Mutating a nanobody against the Trp operon repressor

The target was the Trp operon repressor from Luteibacter: MKRRSLDPETPSDSAETSLCEALLGLSSVEEMRAFLHDLCTPAEIEVMVDRWRVVPHLLEGRSYREIHERTAVSITTIGRVARYLNQGNGGYMAAAARRNLGGDA

The starting nanobody was: EVQLVESGGGVVQPGGSLRLSCAASGFTFSKENMYWYRQAAGIERELIAHISSSGYGTYVDSVKGRFTISRDNSENTMYLQMNSLRAEDTGLYYCARLGVGGYVRIYWGQGTLVTVSS

Structure prediction before any mutation:
């Protein structure tokens, strides 16, 4: 008899660390895309893409309204990303700093 | 009222150093991430460095290893130590706060001018 919640392993830092290690072990965009599509629903992917793609606009100093008009991403989502840029963990910035921000030619 | 005041800019030879300061007021500086941007003539303002409230700094590749961002939360001040300066570092340097809510999304200082010339 299997019981999922009888005495489960604590979903602690080790479980999240294990996921982060799996992500870091992927070696190409193709592998990352495959893993994310296995891991996430299509709706979850869309939310993640929406959150990420507004980061450069915010760092360029665009207003929430202008970003919404350019991207169709909701004001609520834009505001959430801005809050994490304001007081988050620095993760958006760690990723953004390694990429060219706002420099579309 | 949010105020950001940059200082420490000047004229310096290539290879030289400058230390910029940003005095902040009107918000809880110690809880917020802070940003340095620069703007060369004819170019859009570009992000160059960020520092989290806990002091974790990140840098764009063009300045990594040469610039160091830091903060003193007791003085509400952020710093940018710029070493090994190059001609392409010439520009107007701004500190910035990416605010949440209200009518203003980004708060800018007036900027401090850095000129790197031989």
């Amino acid at each position: 008899m299997k019981r999922r919640s009888l005495d489960p392993e604590t979903p602690s830092d080790s479980a999240e660390t294990s996921l982060c290690e799996a992500l870091l072990g992927l070696s190409s965009v193709e592998e990352m895309r495959a893993f994310l599509h296995d891991l996430c629903t299509p709706a979850e992917i869309e939310v993640m893409v929406d959150r990420w793609r507004v980061v450069p606009h915010l760092l360029e100093g665009r207003s929430y309204r202008e970003i919404h008009e350019r991207t169709a991403v909701s004001i609520t989502t834009i505001g959430r990303v801005a809050r994490y840029l304001n007081q988050g963990n620095g993760g958006y910035m760690a990723a953004a700093a390694r990429r060219n921000l706002g420099g579309d030619a | 009222e949010v105020q950001l005041v940059e200082s420490g800019g000047g004229v310096v030879q290539p290879g030289g150093s400058l230390r910029l300061s940003c005095a902040a007021s009107g918000f809880t500086f110690s809880k917020e991430n802070m940003y340095w941007y620069r703007q060369a003539a004819g170019i859009e303002r570009e992000l160059i460095a960020h520092i989290s409230s806990s002091g974790y700094g990140t840098y764009v590749d063009s300045v990594k290893g040469r610039f160091t961002i830091s903060r003193d939360n007791s003085e509400n001040t952020m710093y940018l130590q710029m070493n090994s300066l190059r001609a392409e570092d010439t520009g107007l340097y701004y500190c910035a706060r990416l605010g949440v809510g209200g009518y203003v999304r980004i708060y800018w200082g007036q900027g401090t001018l850095v000129t790197v010339s031989s």

All structures and effects on binding described here were computed, and none was tested by experiment.

The first design modeled was N33Y+T58F (numbered sequentially along each chain), and it appeared to impair binding. In the starting nanobody, N33 in CDR1 had hydrogen-bonded to the backbone of the target's L85, rested against its N86 and paired with that residue backbone to backbone. T58 in CDR2 had leaned on the target's A94. The mutant could not be placed reliably. Aromatic rings may have been too bulky, but neither mutation could be blamed alone. The starting nanobody remained the current lead.

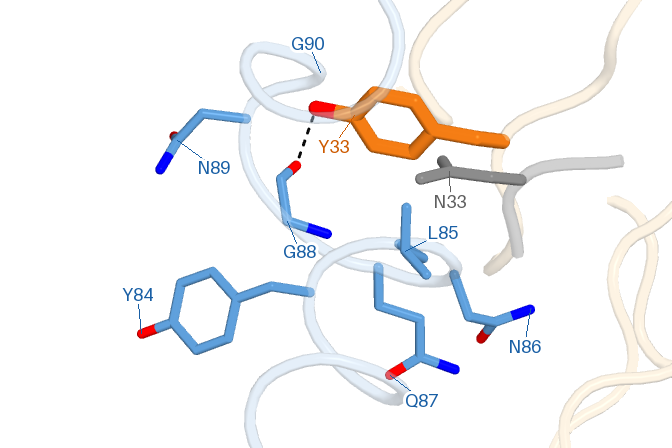
N33Y is shown with the old side chain in gray, the new one in orange and target residues Y84 through G90 in blue. Here and below, any dashes link polar atoms that lie close in one sampled model; a bond that most other predictions lack is treated as absent in the text.

With R97G, the predicted complex seemed far more loosely bound. R97 in CDR3 had only grazed the target's N86, so its contacts did not explain a loss this large, and the mutant's position was too uncertain to interpret. Glycine removes the side chain and frees the backbone, which may have unsettled the base of the loop.

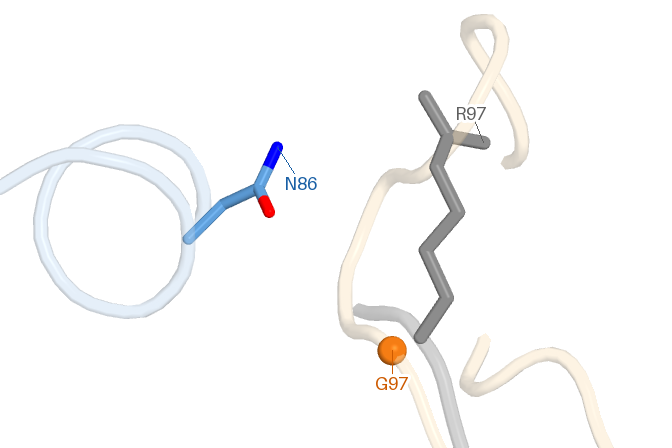
The binder's R97G is shown beside target residue N86.

Y35F, in CDR1, was predicted to disfavor binding. Y35 had laid its ring against the target's L59 and M93 while hydrogen-bonding to the backbone of the target's L85. Phenylalanine keeps the ring and lacks only the hydroxyl. Although no dependable structure emerged, the comparison suggested that this hydrogen bond mattered and that a hydrophobic ring alone was not enough.

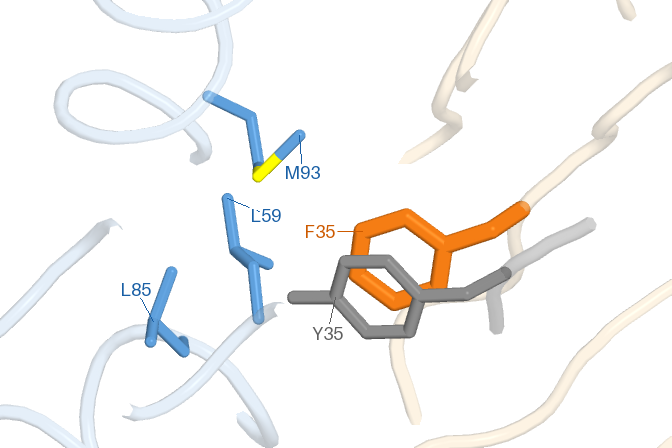
Y35F appears with the target's L59, L85 and M93.

After L98F, the modeled complex stayed about as stable as before. Like leucine, phenylalanine at this CDR3 position touched the target's L85 and used its backbone to hydrogen-bond to the target's N86. The larger ring also reached the target's L59, but the extra hydrophobic contact brought no clear benefit, and the mutation was not kept.

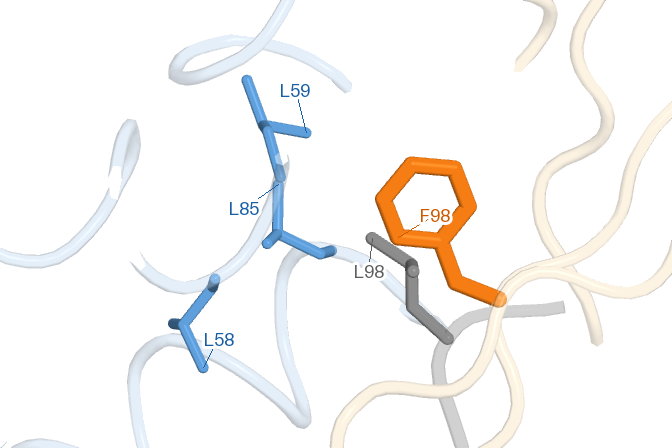
L98F is drawn among target residues L58, L59 and L85.

The next design modeled was Y35G+R97I, which appeared to impair binding. It removed the binder tyrosine that had engaged the target's L59, M93 and L85 backbone, and replaced the arginine beside the target's N86. The new contacts could not be determined. The loss was smaller than with R97G alone, hinting that position 97 tolerated isoleucine better than glycine, though R97I was never tried by itself.

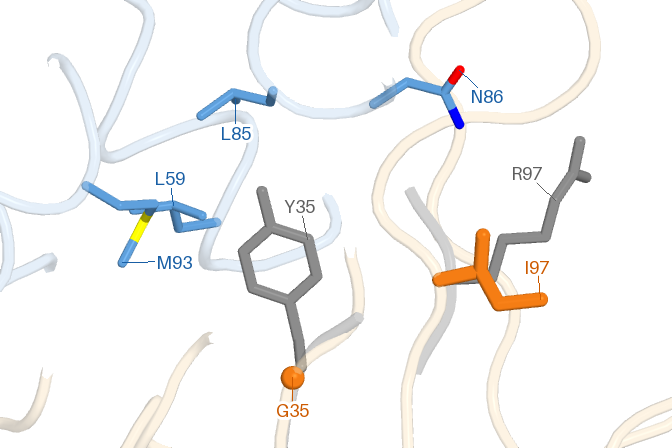
Y35G+R97I is overlaid on the earlier design's pose, with target residues L59, L85, N86 and M93.

With N33Y+Y56W, the computed complex seemed much more loosely bound. The binder's N33 had been hydrogen-bonded to the target's L85 and N86, whereas Y56 in CDR2 had only brushed the target's A94. No convincing arrangement was found for the mutant. Both designs containing N33Y had now fared poorly, which cast suspicion on a large ring at 33 without isolating its effect.

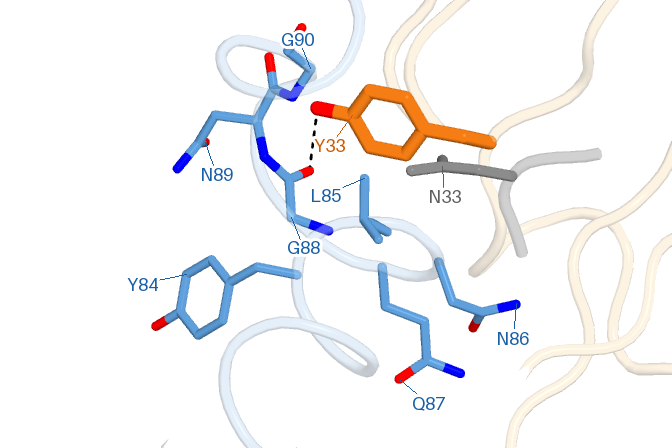
N33Y is shown against the target stretch from Y84 to G90.

L98M+G99Y, within CDR3, had a roughly neutral influence on predicted binding. M98 preserved the contact with the target's L85 and the backbone hydrogen bond to its N86, and also reached its L58. The binder's G99 had lightly touched N86, while Y99 found no consistent partner. Position 98 again seemed to accept another sizable hydrophobic residue, and the current lead was unchanged.

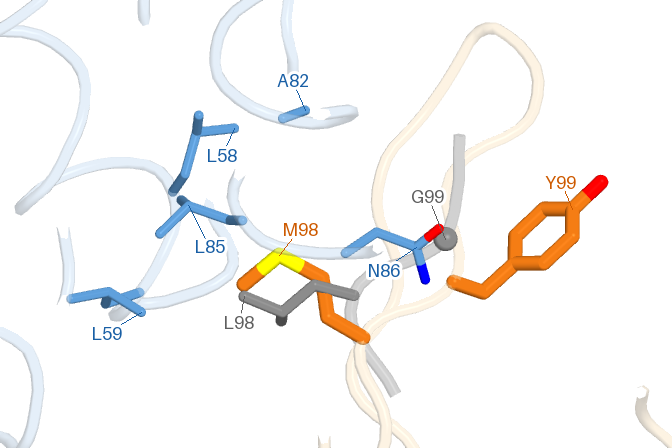
L98M+G99Y appears with target residues L58, L59, A82, L85 and N86.

Owing to V100W+R105Y, the complex was predicted to weaken. V100 in CDR3 had nestled against A82, R83 and N86 on a target helix, while the binder's R105 had made no lasting contact. Tryptophan may have been too large for a spot that suited valine, but the mutant's placement was unreliable and the two effects could not be separated.

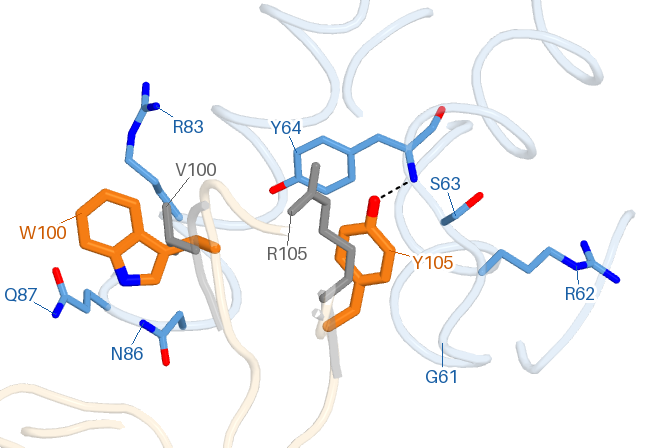
V100W+R105Y is drawn with the target's G61 through Y64, R83, N86 and Q87.

R105D was modeled on its own, and it appeared to impair binding severely. The contacts offered no explanation, since the binder's R105 had no regular partner on the target and the mutant gave no trustworthy structure. Reversing the charge might have altered the shape of CDR3 or its longer-range attraction to the target.

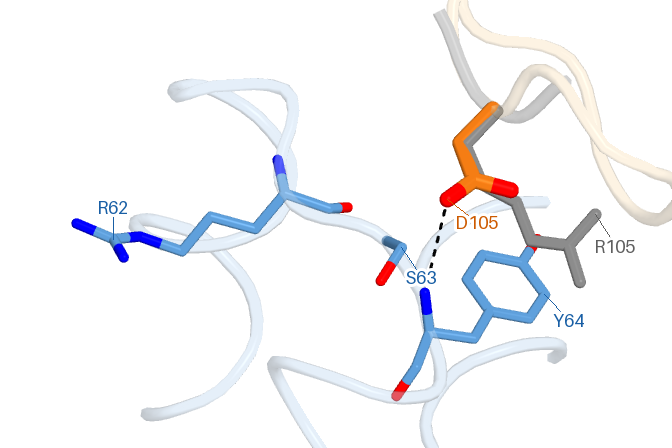
R105D is shown with target residues R62, S63 and Y64.

With L98T, the predicted complex seemed more loosely bound. The binder's L98 had rested on the target's L85 and made a backbone hydrogen bond to its N86, but where threonine sat was unclear. Because phenylalanine and methionine had been tolerated, the shorter, more polar side chain may have supplied too little hydrophobic contact in this sequence.

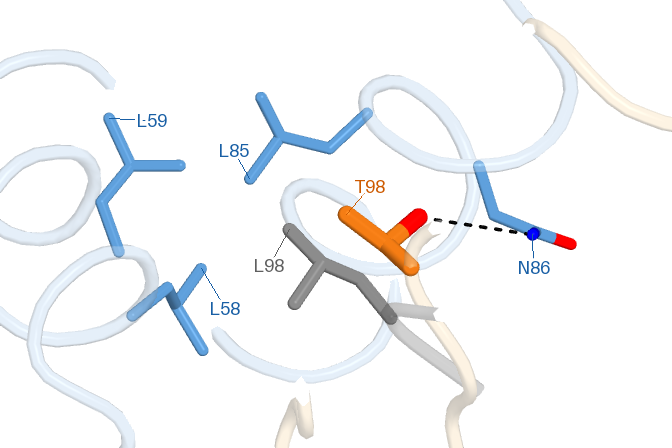
L98T appears beside the target's L58, L59, L85 and N86.

N33V, within CDR1, was predicted to favor binding. Valine gave up asparagine's hydrogen bond to the backbone of the target's L85 but kept the backbone pairing with its N86, and now sat against G88 and G90 in a target loop. The binder's H50 also gained a hydrogen bond to the G90 backbone. Glycines leave the main chain exposed, and a compact nonpolar side chain may have fitted that surface more closely. This design became the current lead.

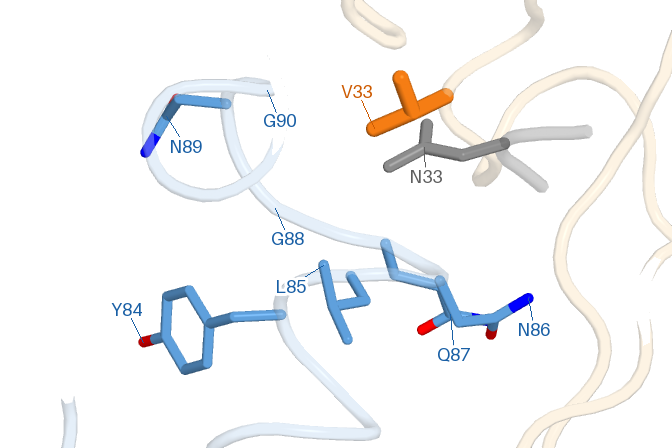
N33V is drawn with target residues Y84 through G90.

Owing to V100N, the modeled complex weakened sharply. In the current lead, V100 had pressed against the target's A82 and N86, and the mutant could not be positioned with any certainty. Asparagine is close to valine in size, so polarity was the likelier problem: burying an amide is costly unless it finds hydrogen-bond partners.

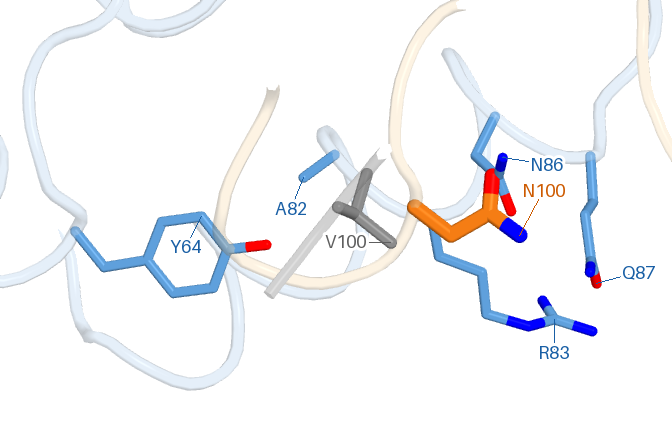
V100N is overlaid on the earlier design's pose, with target residues including A82, R83 and N86.

L98T was then modeled alongside V33, and it appeared to leave binding about unchanged. T98 kept its backbone hydrogen bond to the target's N86 and traded leucine's packing for hydrogen bonds to the target backbone at L85 and N86. The binder's H50 switched its hydrogen bond from the target's G90 to N89, its L47 reached the target's A94, and its K64 no longer lay near the like-charged target R98. The mutation was not kept, but its cost evidently depended on the residue at 33.

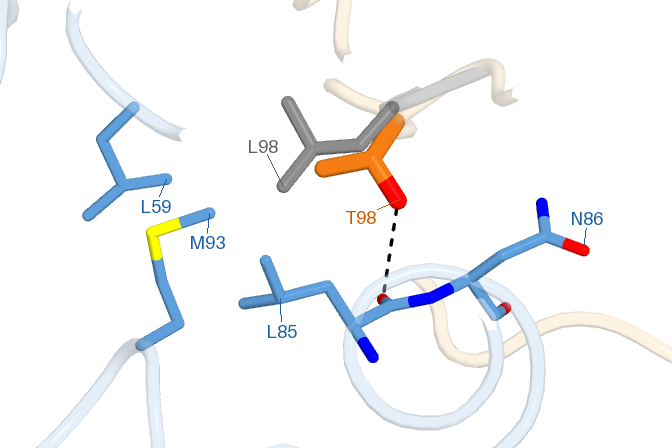
L98T is shown with the target's L59, L85, N86 and M93.

With K31V+V104Y, the computed complex seemed far more loosely bound. K31 in CDR1 had lain against the target's Q87, and V104 in CDR3 against its L58 and A82. The mutant had no clear binding geometry. Tyrosine may have overfilled a small hydrophobic site, though losing the lysine could also have contributed.

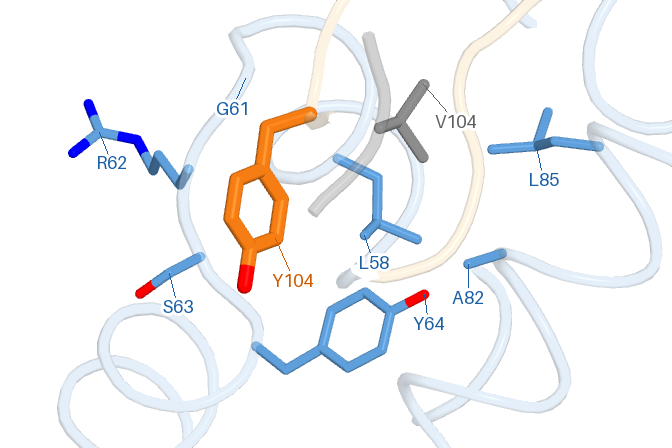
V104Y is overlaid on the earlier design's pose, with target residues including L58, Y64, A82 and L85.

S54K, in CDR2, favored binding in the prediction. Neither serine nor lysine held a consistent contact with the target, so the interface did not explain the gain. The added positive charge might have acted at a distance. S54K joined N33V in the current lead.

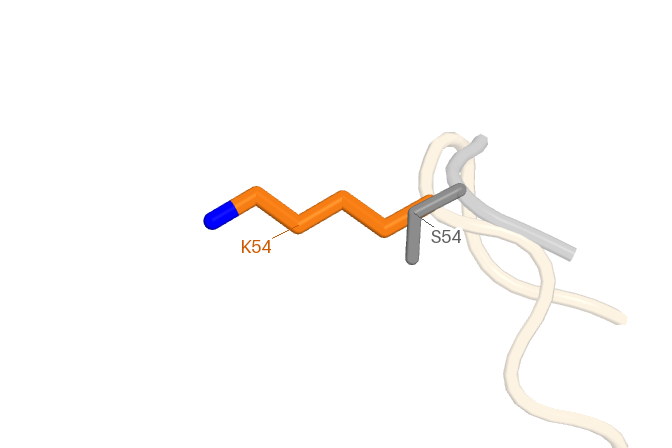
S54K is shown with no target residue close enough to draw.

After I106V, the complex was predicted to hold about as well as before. I106 in CDR3 had touched the target's G61 in the starting nanobody, but it had no persistent contact in the current lead, and neither did valine. Trimming one carbon there seemed to matter little, and isoleucine stayed.

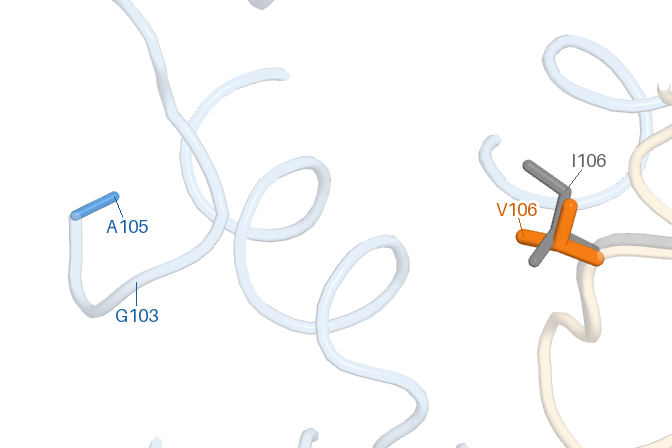
I106V appears with the target's G103 and A105.

The mutation modeled next was G102Y, and it appeared to impair binding greatly. G102 in CDR3 had formed a backbone-to-backbone hydrogen bond with the target's Y64, whereas tyrosine merely skimmed the target's S63 and Y64. Elsewhere, the binder's V33 lost its packing against the target's G90, as did its H50 against M93 and A94. New contacts from the binder's L47, H50 and L98 to the target's A97, N89 and M93, respectively, apparently did not compensate.

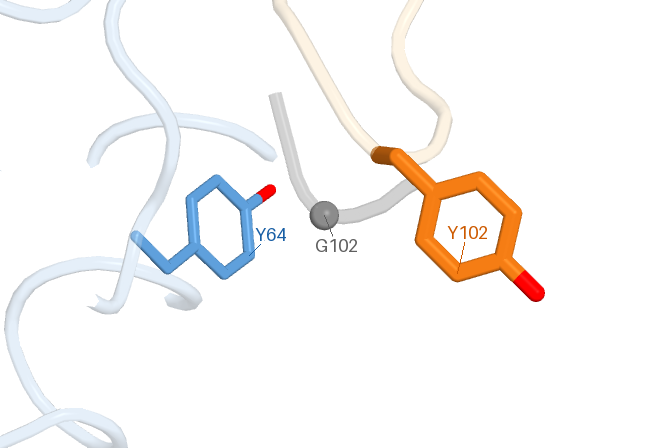
G102Y is drawn beside target residue Y64.

With G102A, the predicted complex seemed more loosely bound. Even this small side chain cost the backbone hydrogen bond to the target's Y64. The design fell behind although the binder's L47 reached the target's A97 and its K64 no longer sat near the target's R98. Together with G102Y, this suggested that the loop needed glycine's flexibility or small size to meet the target backbone.

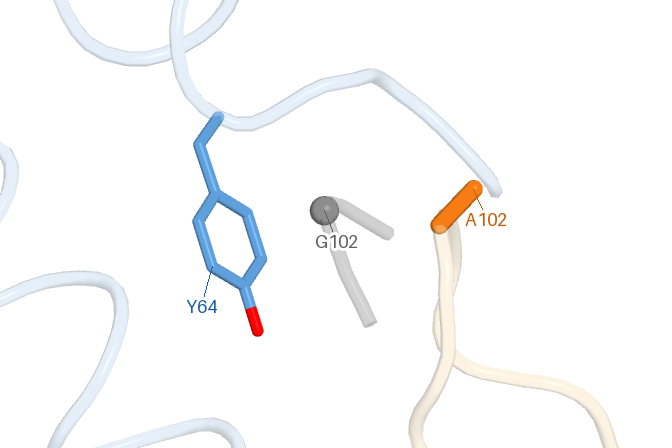
G102A is shown next to the target's Y64.

G57A+I106Y, in CDR2 and CDR3, was predicted to favor binding. Binder position 57 had no stable target contact before or after. Y106 made glancing contact with the target's L59 and M93, which isoleucine had not, while the binder's V33 lost its contact with the target's G90. The ring may have helped cover that hydrophobic patch, but such light contacts explained little, and neither mutation could take the credit alone. Both were carried forward.

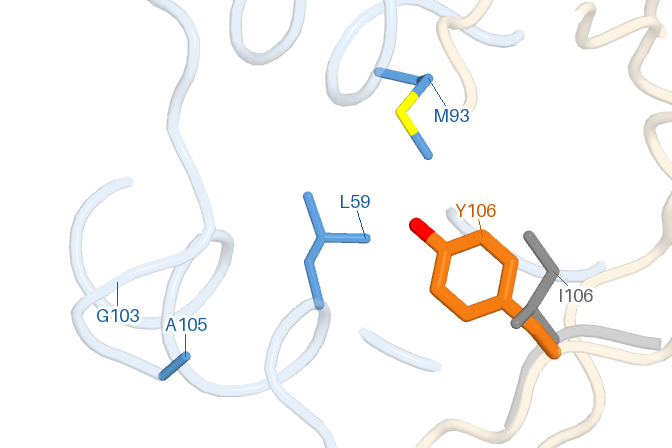
I106Y appears with target residues L59, M93, G103 and A105.

The best design overall was N33V+S54K+G57A+I106Y. It was predicted to bind far better than the starting nanobody, with moderate confidence in its modeled interface.

Its sequence was: EVQLVESGGGVVQPGGSLRLSCAASGFTFSKEVMYWYRQAAGIERELIAHISSKGYATYVDSVKGRFTISRDNSENTMYLQMNSLRAEDTGLYYCARLGVGGYVRYYWGQGTLVTVSS

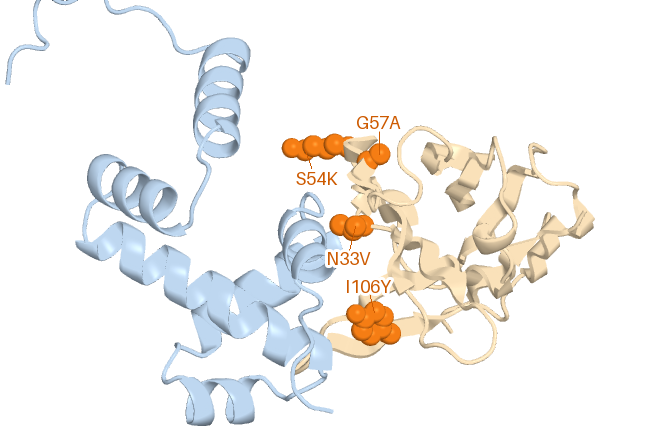
The whole final complex is shown with the target in pale blue, the binder in pale orange and the side chains that differ from the start as orange spheres.

Taken together, the predictions favored a binder that hydrogen-bonded to the target's backbone and gathered around its N86. The binder's V33, Y35, H50 and G102 bonded to the target backbone at N86, L85, G90 and Y64, respectively, while the binder's E32 and the backbone of its L98 also bonded to N86. Around these bonds, the binder's Y35, L47, H50 and T58 covered the target's M93 and A94, its V100 and V104 met the target's A82, and its D61 formed a salt bridge with the target's R98.

The preferred binder side chains were a compact valine at 33, tyrosine with its hydroxyl at 35, a small hydrophobic residue at 100 and probably at 104, and glycine at 102. Position 98 was more forgiving, accepting leucine, phenylalanine or methionine, and threonine once V33 was present. The predictions also favored K54, the pair A57 and Y106, and keeping R97 and R105, although these residues touched the target lightly or not at all.

They disfavored a polar amide at 100, glycine at 97, a negative charge at 105 and even a small side chain at 102. Large aromatic rings at 33, 100 and 104 also looked worth avoiding, though that evidence came only from paired mutations.